# A minibinder against a Verrucomicrobiae metallo-beta-lactamase domain protein

The binder covered a largely hydrophobic surface of β-strands, bordered by charged residues, on a metallo-beta-lactamase domain-containing protein from Verrucomicrobiae. The 68-residue starting design met this surface mainly through a helix and its first and third strands.

Target sequence: MLASSNGPFHYGDLKITPLPVQHAAVETIGFLFEKGKSRKVAYIPDVKFIPEATRQLITGVDVFIIDALQYAAHGTHFSLDEALAAAVAIEAKETWLTHLTHDYDVEMVSKTLPAGVQMAWDGLEVWL

Starting binder: MSSSPVRIILFPQPRRLPPDSEDAREMRRFARALARELRAQGYDVRLSRYGPSVYGLRLALAVRRGRR

Computed backbone of the complex, before any changes:
Amino acid sequence: MLASSNGPFHYGDLKITPLPVQHAAVETIGFLFEKGKSRKVAYIPDVKFIPEATRQLITGVDVFIIDALQYAAHGTHFSLDEALAAAVAIEAKETWLTHLTHDYDVEMVSKTLPAGVQMAWDGLEVWL
Amino acid sequence: MSSSPVRIILFPQPRRLPPDSEDAREMRRFARALARELRAQGYDVRLSRYGPSVYGLRLALAVRRGRR
């Protein structure tokens, strides 16, 4: 009967909280993952706008995995600068940029990223 | 009471986990469990066409908060 309630749910000892975000004109979700009192990981791979209520759920998160499609502004995804601004606004401790176009020069861009921000790669693992 | 570490795997579009690997099976179980729970909460959930499994973090979700 609890299945009809909005809010966090569990997969084993992993607590999963849906994070409503906007992907242009449609709403989609990211996820907040928690395991006991350990780290919190926010995963938002498809986003153009993070509503205030969602931002409050992820303020101070240990790891922020966020859409940063490309350098230029895009109608349905965060640009690099928008992703960086979001990471600052929520005070994320570490940030991984994902959903990257092939147009990025990953080595060059990585040299310019702020401390605590890195570009994700195939097979990256984040442990809780 | 220990459990296996929970893994978040980023899997770029051109490559997928081998379909009969243990990691791929676990990701499919996870994706189906997520979809079931989200649908129970009223979300309209579609899994990615890149296969029947979630490769961690690359779900193409079309979410509608339905009024019913």

Each variant was made from the best design so far, the incumbent, and all mutations were in the binder. Structures and outcomes alike were predicted rather than measured, so real binding may differ.

## I9V+F30Y

I9, in the first strand, grazed target G123 and L124, while helix residue F30 lay against target Y11, I16 and F33. The variant ranked worse and could not be placed confidently. A hydroxyl may have suited that hydrophobic patch poorly, though F30Y was not tested alone.

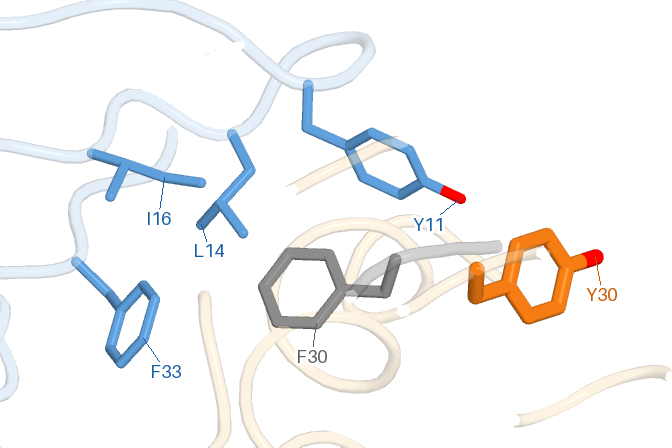
F30Y overlaid on the earlier pose, with the old side chain gray, the new one orange and target Y11, L14, I16 and F33 blue. Only one of the repeated predictions is pictured each time, with dashes for its possible hydrogen bonds; some don't hold up in repeat predictions, and the text doesn't count them.

## Q41E+L57P

Q41, in the helix, touched target N6 and hydrogen-bonded to the G7 backbone; L57, in the third strand, brushed target P45. Predicted binding was reduced, with no reliable pose. Glutamate lacks glutamine's hydrogen-bond donor and proline disrupts strands, so either could have been responsible.

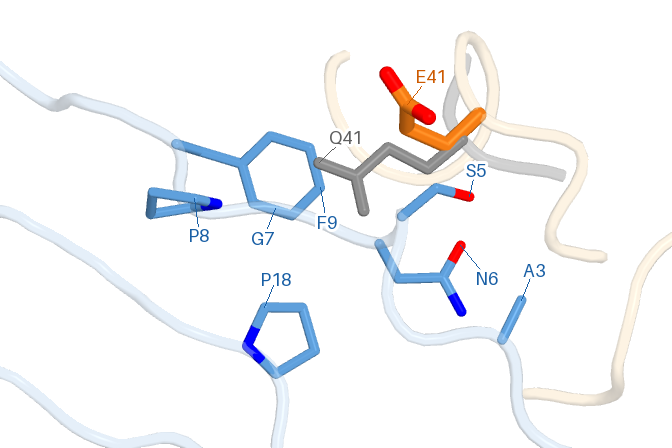
Q41E near target N6, G7, P8 and F9.

## P12R+G56D

Of these loop residues, P12 rested on target D122 and G56 had no steady partner. Predicted binding was essentially unchanged, and the incumbent stayed. Neither new side chain engaged the target consistently, suggesting that the proline contact mattered little at this stage.

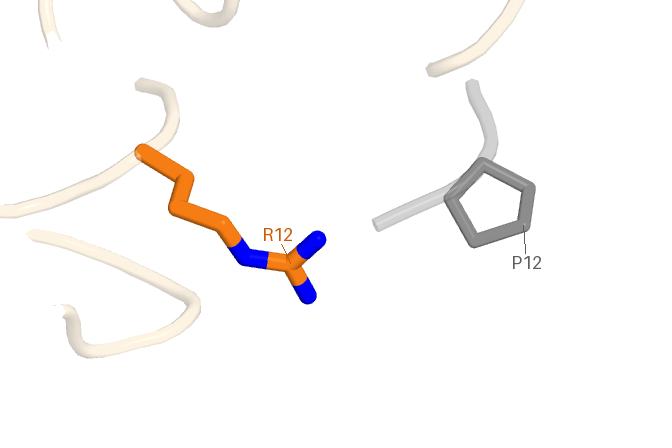
P12R, with the old binder overlaid on the new pose and no target residue close enough to draw.

## R7S+I9V

In the first strand, R7 formed a salt bridge with target E125, and I9 skimmed target G123 and L124. The pair was computed to be favorable and became the incumbent. S7 now lay against target W127 and V9 against G123 and E125, while binder R64 took over the salt bridge. Smaller side chains may have let the strand settle against the target, but neither mutation could be credited separately.

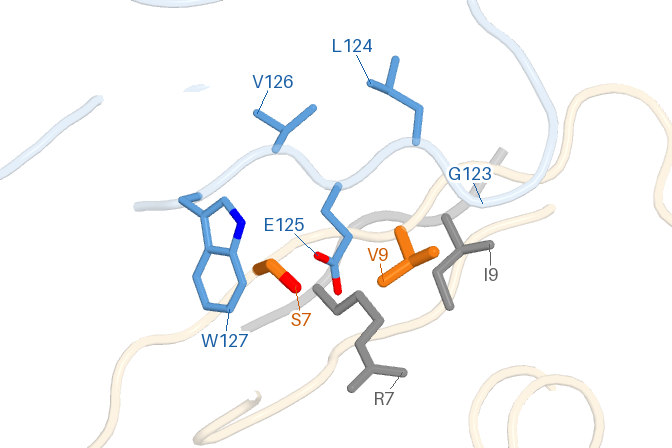
R7S+I9V beside the target stretch from G123 to W127.

## L57V

In the new incumbent, L57 contacted target T28 and D46. Valine ranked worse. The binder adopted a different pose, in which V57 only grazed target Y43; leucine's longer reach had perhaps helped seat the third strand.

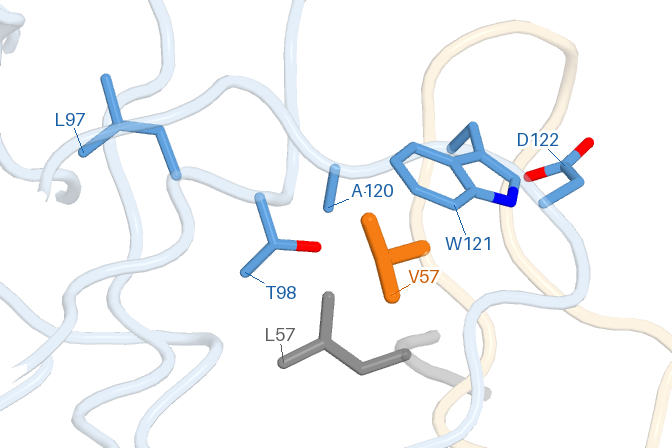
L57V, with the old binder overlaid on the new pose, near target T98, A120, W121 and D122.

## L10Y+R16K

First-strand L10 packed against target Y43 and I65 and made backbone hydrogen bonds with G123 and L124; loop residue R16 brushed target D122. The variant was expected to be a weaker binder. The pose shifted, neither new residue held a contact, and binder V6 lost its backbone bond to target L128. Tyrosine may have been too bulky or polar to preserve the strand pairing.

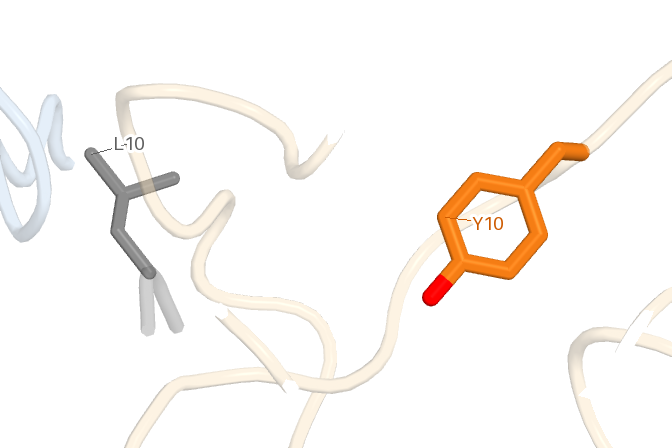
L10Y, with the old binder overlaid on the new pose and no target residue within drawing range.

## L61Y+V63L

Along the third strand, L61 sat on target F33 and Y43, and V63 on target Y11 and L14. Enlarging both was computed to be unfavorable and left the pose uncertain. One or both sites probably had little room to spare.

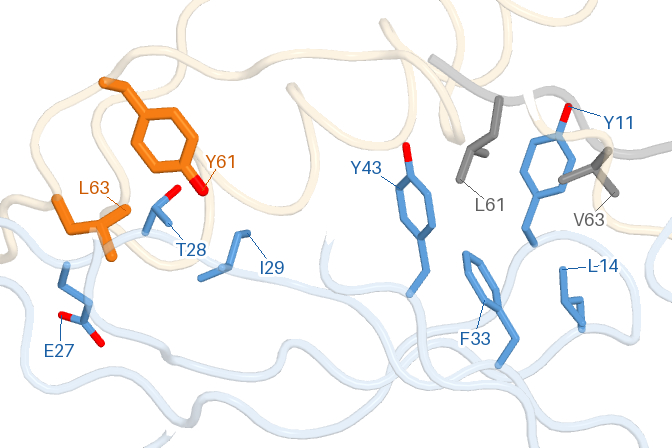
L61Y+V63L overlaid on the earlier pose, with target Y11, L14, F33 and Y43.

## L34H+E37D

In the helix, L34 covered target F9 and F31, and E37 also leaned on F9. The variant ranked far worse, and no dependable pose emerged. A polar ring at 34 and a shorter side chain at 37 could each have spoiled the packing over these aromatics.

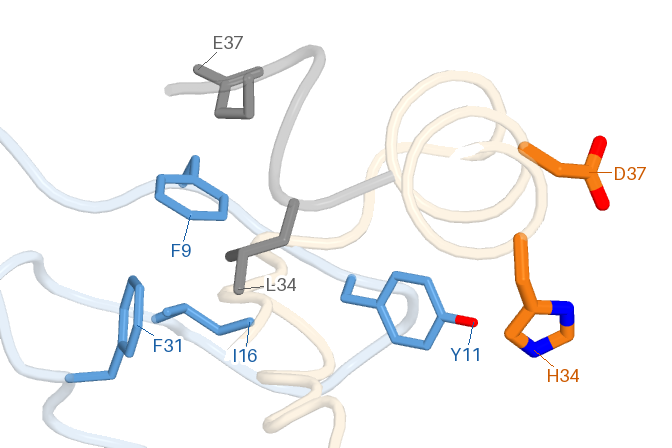
L34H+E37D overlaid on the earlier pose, with target F9, Y11, I16 and F31.

## A60S+L61A

The backbone of third-strand A60 hydrogen-bonded to target Y43, while L61 packed against that tyrosine and target F33. Predicted binding was reduced. The binder shifted, both positions disengaged, and the first strand lost backbone bonds to target V126 and L128. Removing leucine's hydrophobic bulk seemed the likelier cause.

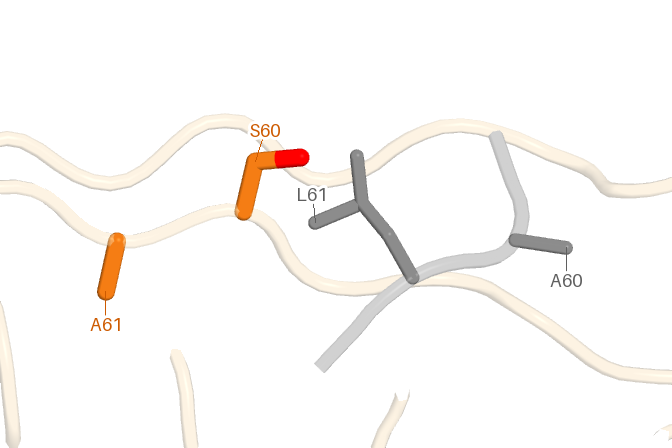
A60S+L61A, with the old binder overlaid on the new pose and no target residue near enough to show.

## L59K+R64E

Third-strand L59 lay on target F31, Y43 and P45, and R64 paired with target E125. The variant ranked worse. In a shifted pose, K59 had no steady partner and E64 scarcely reached target D122. Both mutations were plausible culprits, one bringing charge to a hydrophobic patch and the other setting acid against acid.

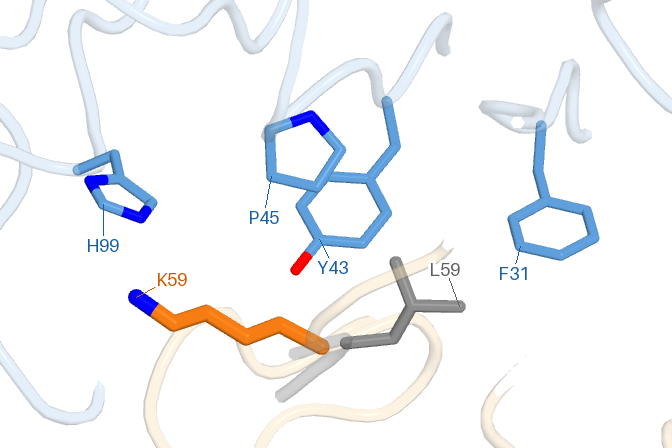
L59K with target F31, Y43, P45 and H99.

## L59F

The same leucine, over target F31, Y43 and P45, was changed alone to phenylalanine. Predicted binding improved, and L59F was carried forward. The ring kept those partners and added target I29, although binder Y43 lost touch with target P18. A larger hydrophobic face probably filled this site more completely.

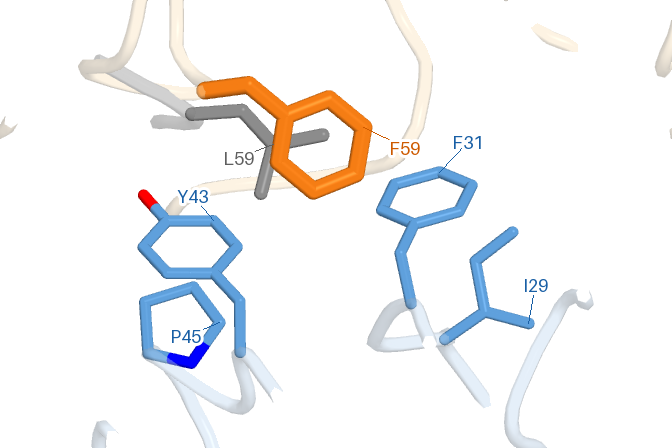
L59F among target I29, F31, Y43 and P45.

## A60I

Neighbouring A60 met target Y43 through a backbone hydrogen bond. Isoleucine was computed to be unfavorable. The bond survived, the larger side chain gained nothing, and binder V6 traded packing on target L128 for L14. These contacts did not clearly explain the result.

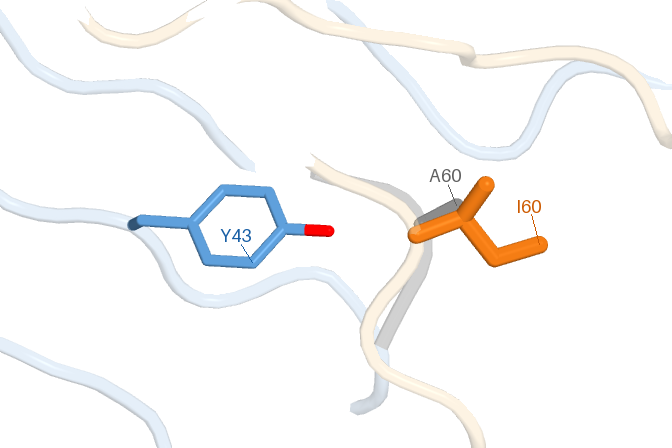
A60I beside target Y43.

## L34M+E37L

Helix residues L34 and E37 shared target F9, with L34 also reaching target F31. The variant was expected to be a much weaker binder, and its placement was unreliable. Both replacements were hydrophobic, so side-chain shape, or a polar tip at 37, may have mattered as well.

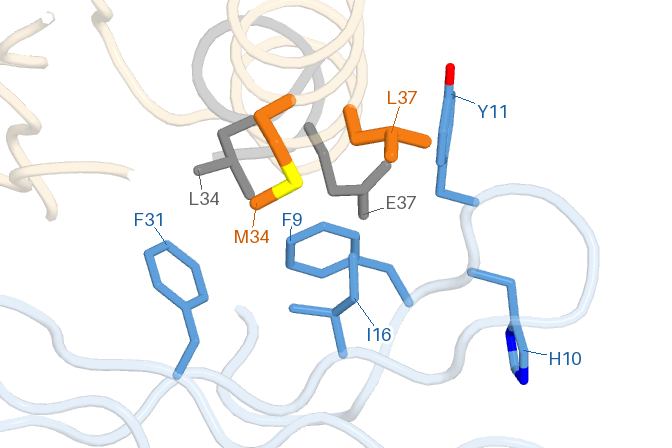
L34M+E37L near target F9, Y11, I16 and F31.

## F11L+L38S

Loop residue F11 rested on target D122, and helix residue L38 on target I29 and F31. This pair ranked worse. Both replacements made only glancing contacts, and binder P12 and Q13 lost interactions along target A120 to D122. Thinner packing at either site could have accounted for it.

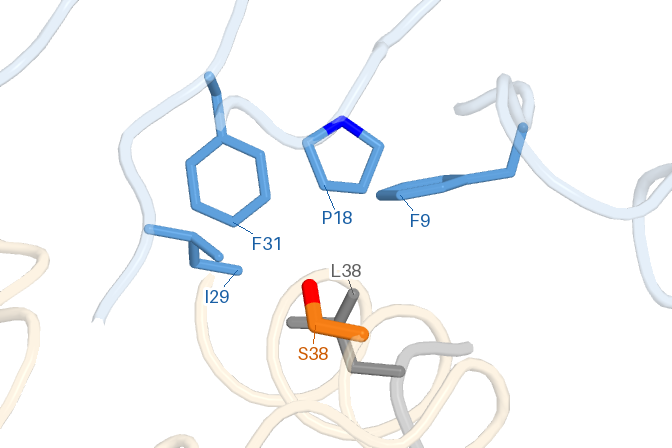
L38S facing target F9, P18, I29 and F31.

## L38I+R68N

L38 packed against target I29 and F31, while the binder's terminal R68 lay on target W127. Predicted binding was sharply reduced, without a trustworthy pose. A β-branched isoleucine may have fitted the helix badly, but losing the arginine's contact could also have contributed.

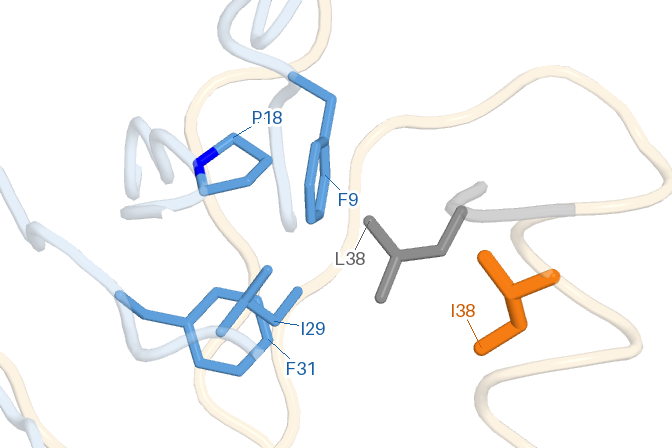
L38I overlaid on the earlier pose, with target F9, P18, I29 and F31.

## F30K+P52F

F30 contacted target Y11 and I16, whereas second-strand P52 had no steady partner. The variant ranked far worse and found no convincing placement. As with the earlier tyrosine, added polarity at 30 was the natural suspect, though P52F might have disturbed the binder's own fold.

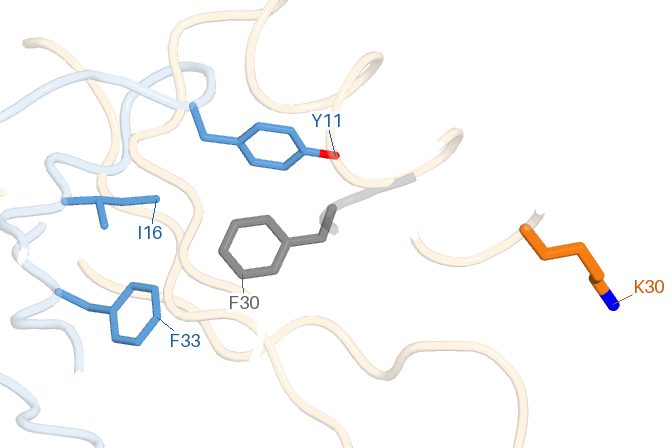
F30K overlaid on the earlier pose, with target Y11, I16 and F33.

## V6I+Y55G

First-strand V6 touched target K35 and L128 and paired with the L128 backbone; loop residue Y55 made no lasting contact. The variant ranked better and became the incumbent. I6 kept the backbone bond and packed against target D13, L14 and K35, while G55 brushed target V26 to T28. Binder S7 gained contact with target E125, and A60 lost its bond to target Y43. Fuller packing at 6, a more flexible loop at 55, or both may have helped.

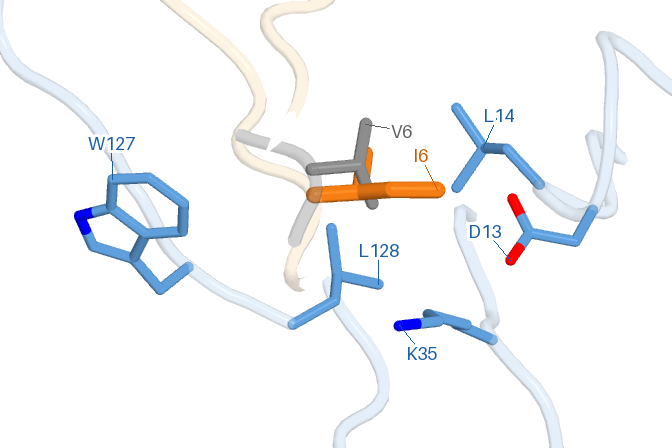
V6I among target D13, L14, K35, W127 and L128.

## Q13R+E37Q

Loop residue Q13 hydrogen-bonded through its backbone to target D122, and E37 leaned on target F9. The combination was computed to be unfavorable. Both interactions persisted, and R13 added a hydrogen bond to the target T101 backbone and contact with H102, while binder R64 lost its packing against target E125. The contacts offered no clear explanation.

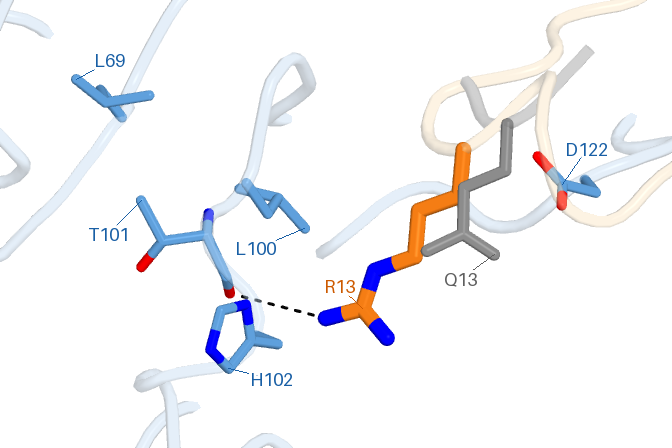
Q13R near target T101, H102 and D122.

## S4A+F11Y

In the binder's loops, the S4 backbone hydrogen-bonded to target K35, and F11 lay on target D122 and G123. Predicted binding was reduced. Both replacements kept those contacts; elsewhere, hydrogen bonds formed to target E125 and Y11, but binder V63 left target L14. That lost packing may have mattered, though the cause remained unclear.

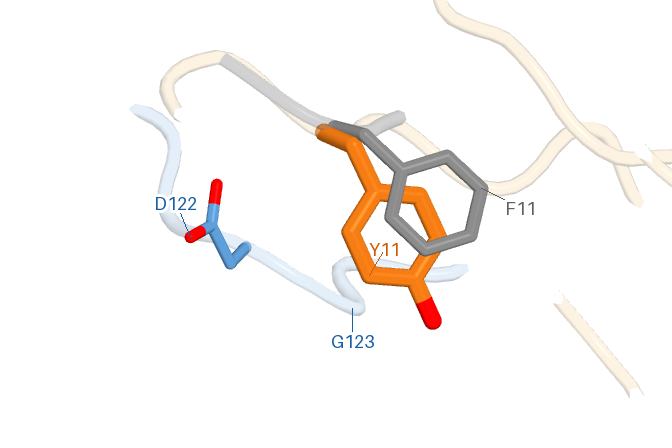
F11Y beside target D122 and G123.

## V6I+R7S+I9V+Y55G+L59F

The last incumbent carried these five mutations and was the best design overall. It ranked far better than the start, with a confidently predicted interface.

Final binder: MSSSPISIVLFPQPRRLPPDSEDAREMRRFARALARELRAQGYDVRLSRYGPSVGGLRFALAVRRGRR

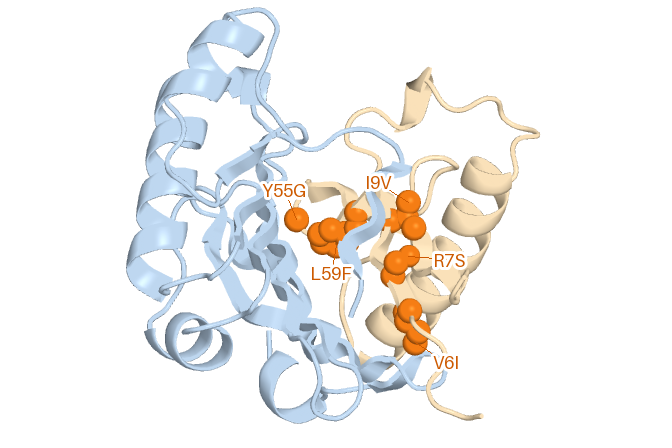
The final complex, with the target pale blue, the binder pale orange and side chains that differ from the start as orange spheres.

## What this target wanted from a binder

The predictions favored a first strand whose backbone, at positions 6, 8 and 10, paired with the target between G123 and L128. Isoleucines at 6 and 8 and leucine at 10 supplied aliphatic packing, and the smaller S7 and V9 were favored as a pair.

Across the target's strands, they favored closely fitted hydrophobic side chains. The helix placed F30 on target Y11 and I16, and L34 and L38 over target F9, I29 and F31. The third strand contributed L57, F59, L61 and V63, and single mutations gave the clearest evidence there: phenylalanine outranked leucine at 59, and leucine outranked valine at 57. At the margins, the best design kept E37 against target F9, R64 opposite target E125 and R65 opposite target D13.

The predictions argued against isoleucine at 60 and, less certainly because the mutations came in pairs, against polar groups at 10, 30, 34, 38 or 59, reshaped side chains at 34, 38, 61 or 63, and an acid at 64. Extra hydrogen bonds at the periphery did not ensure better predicted binding.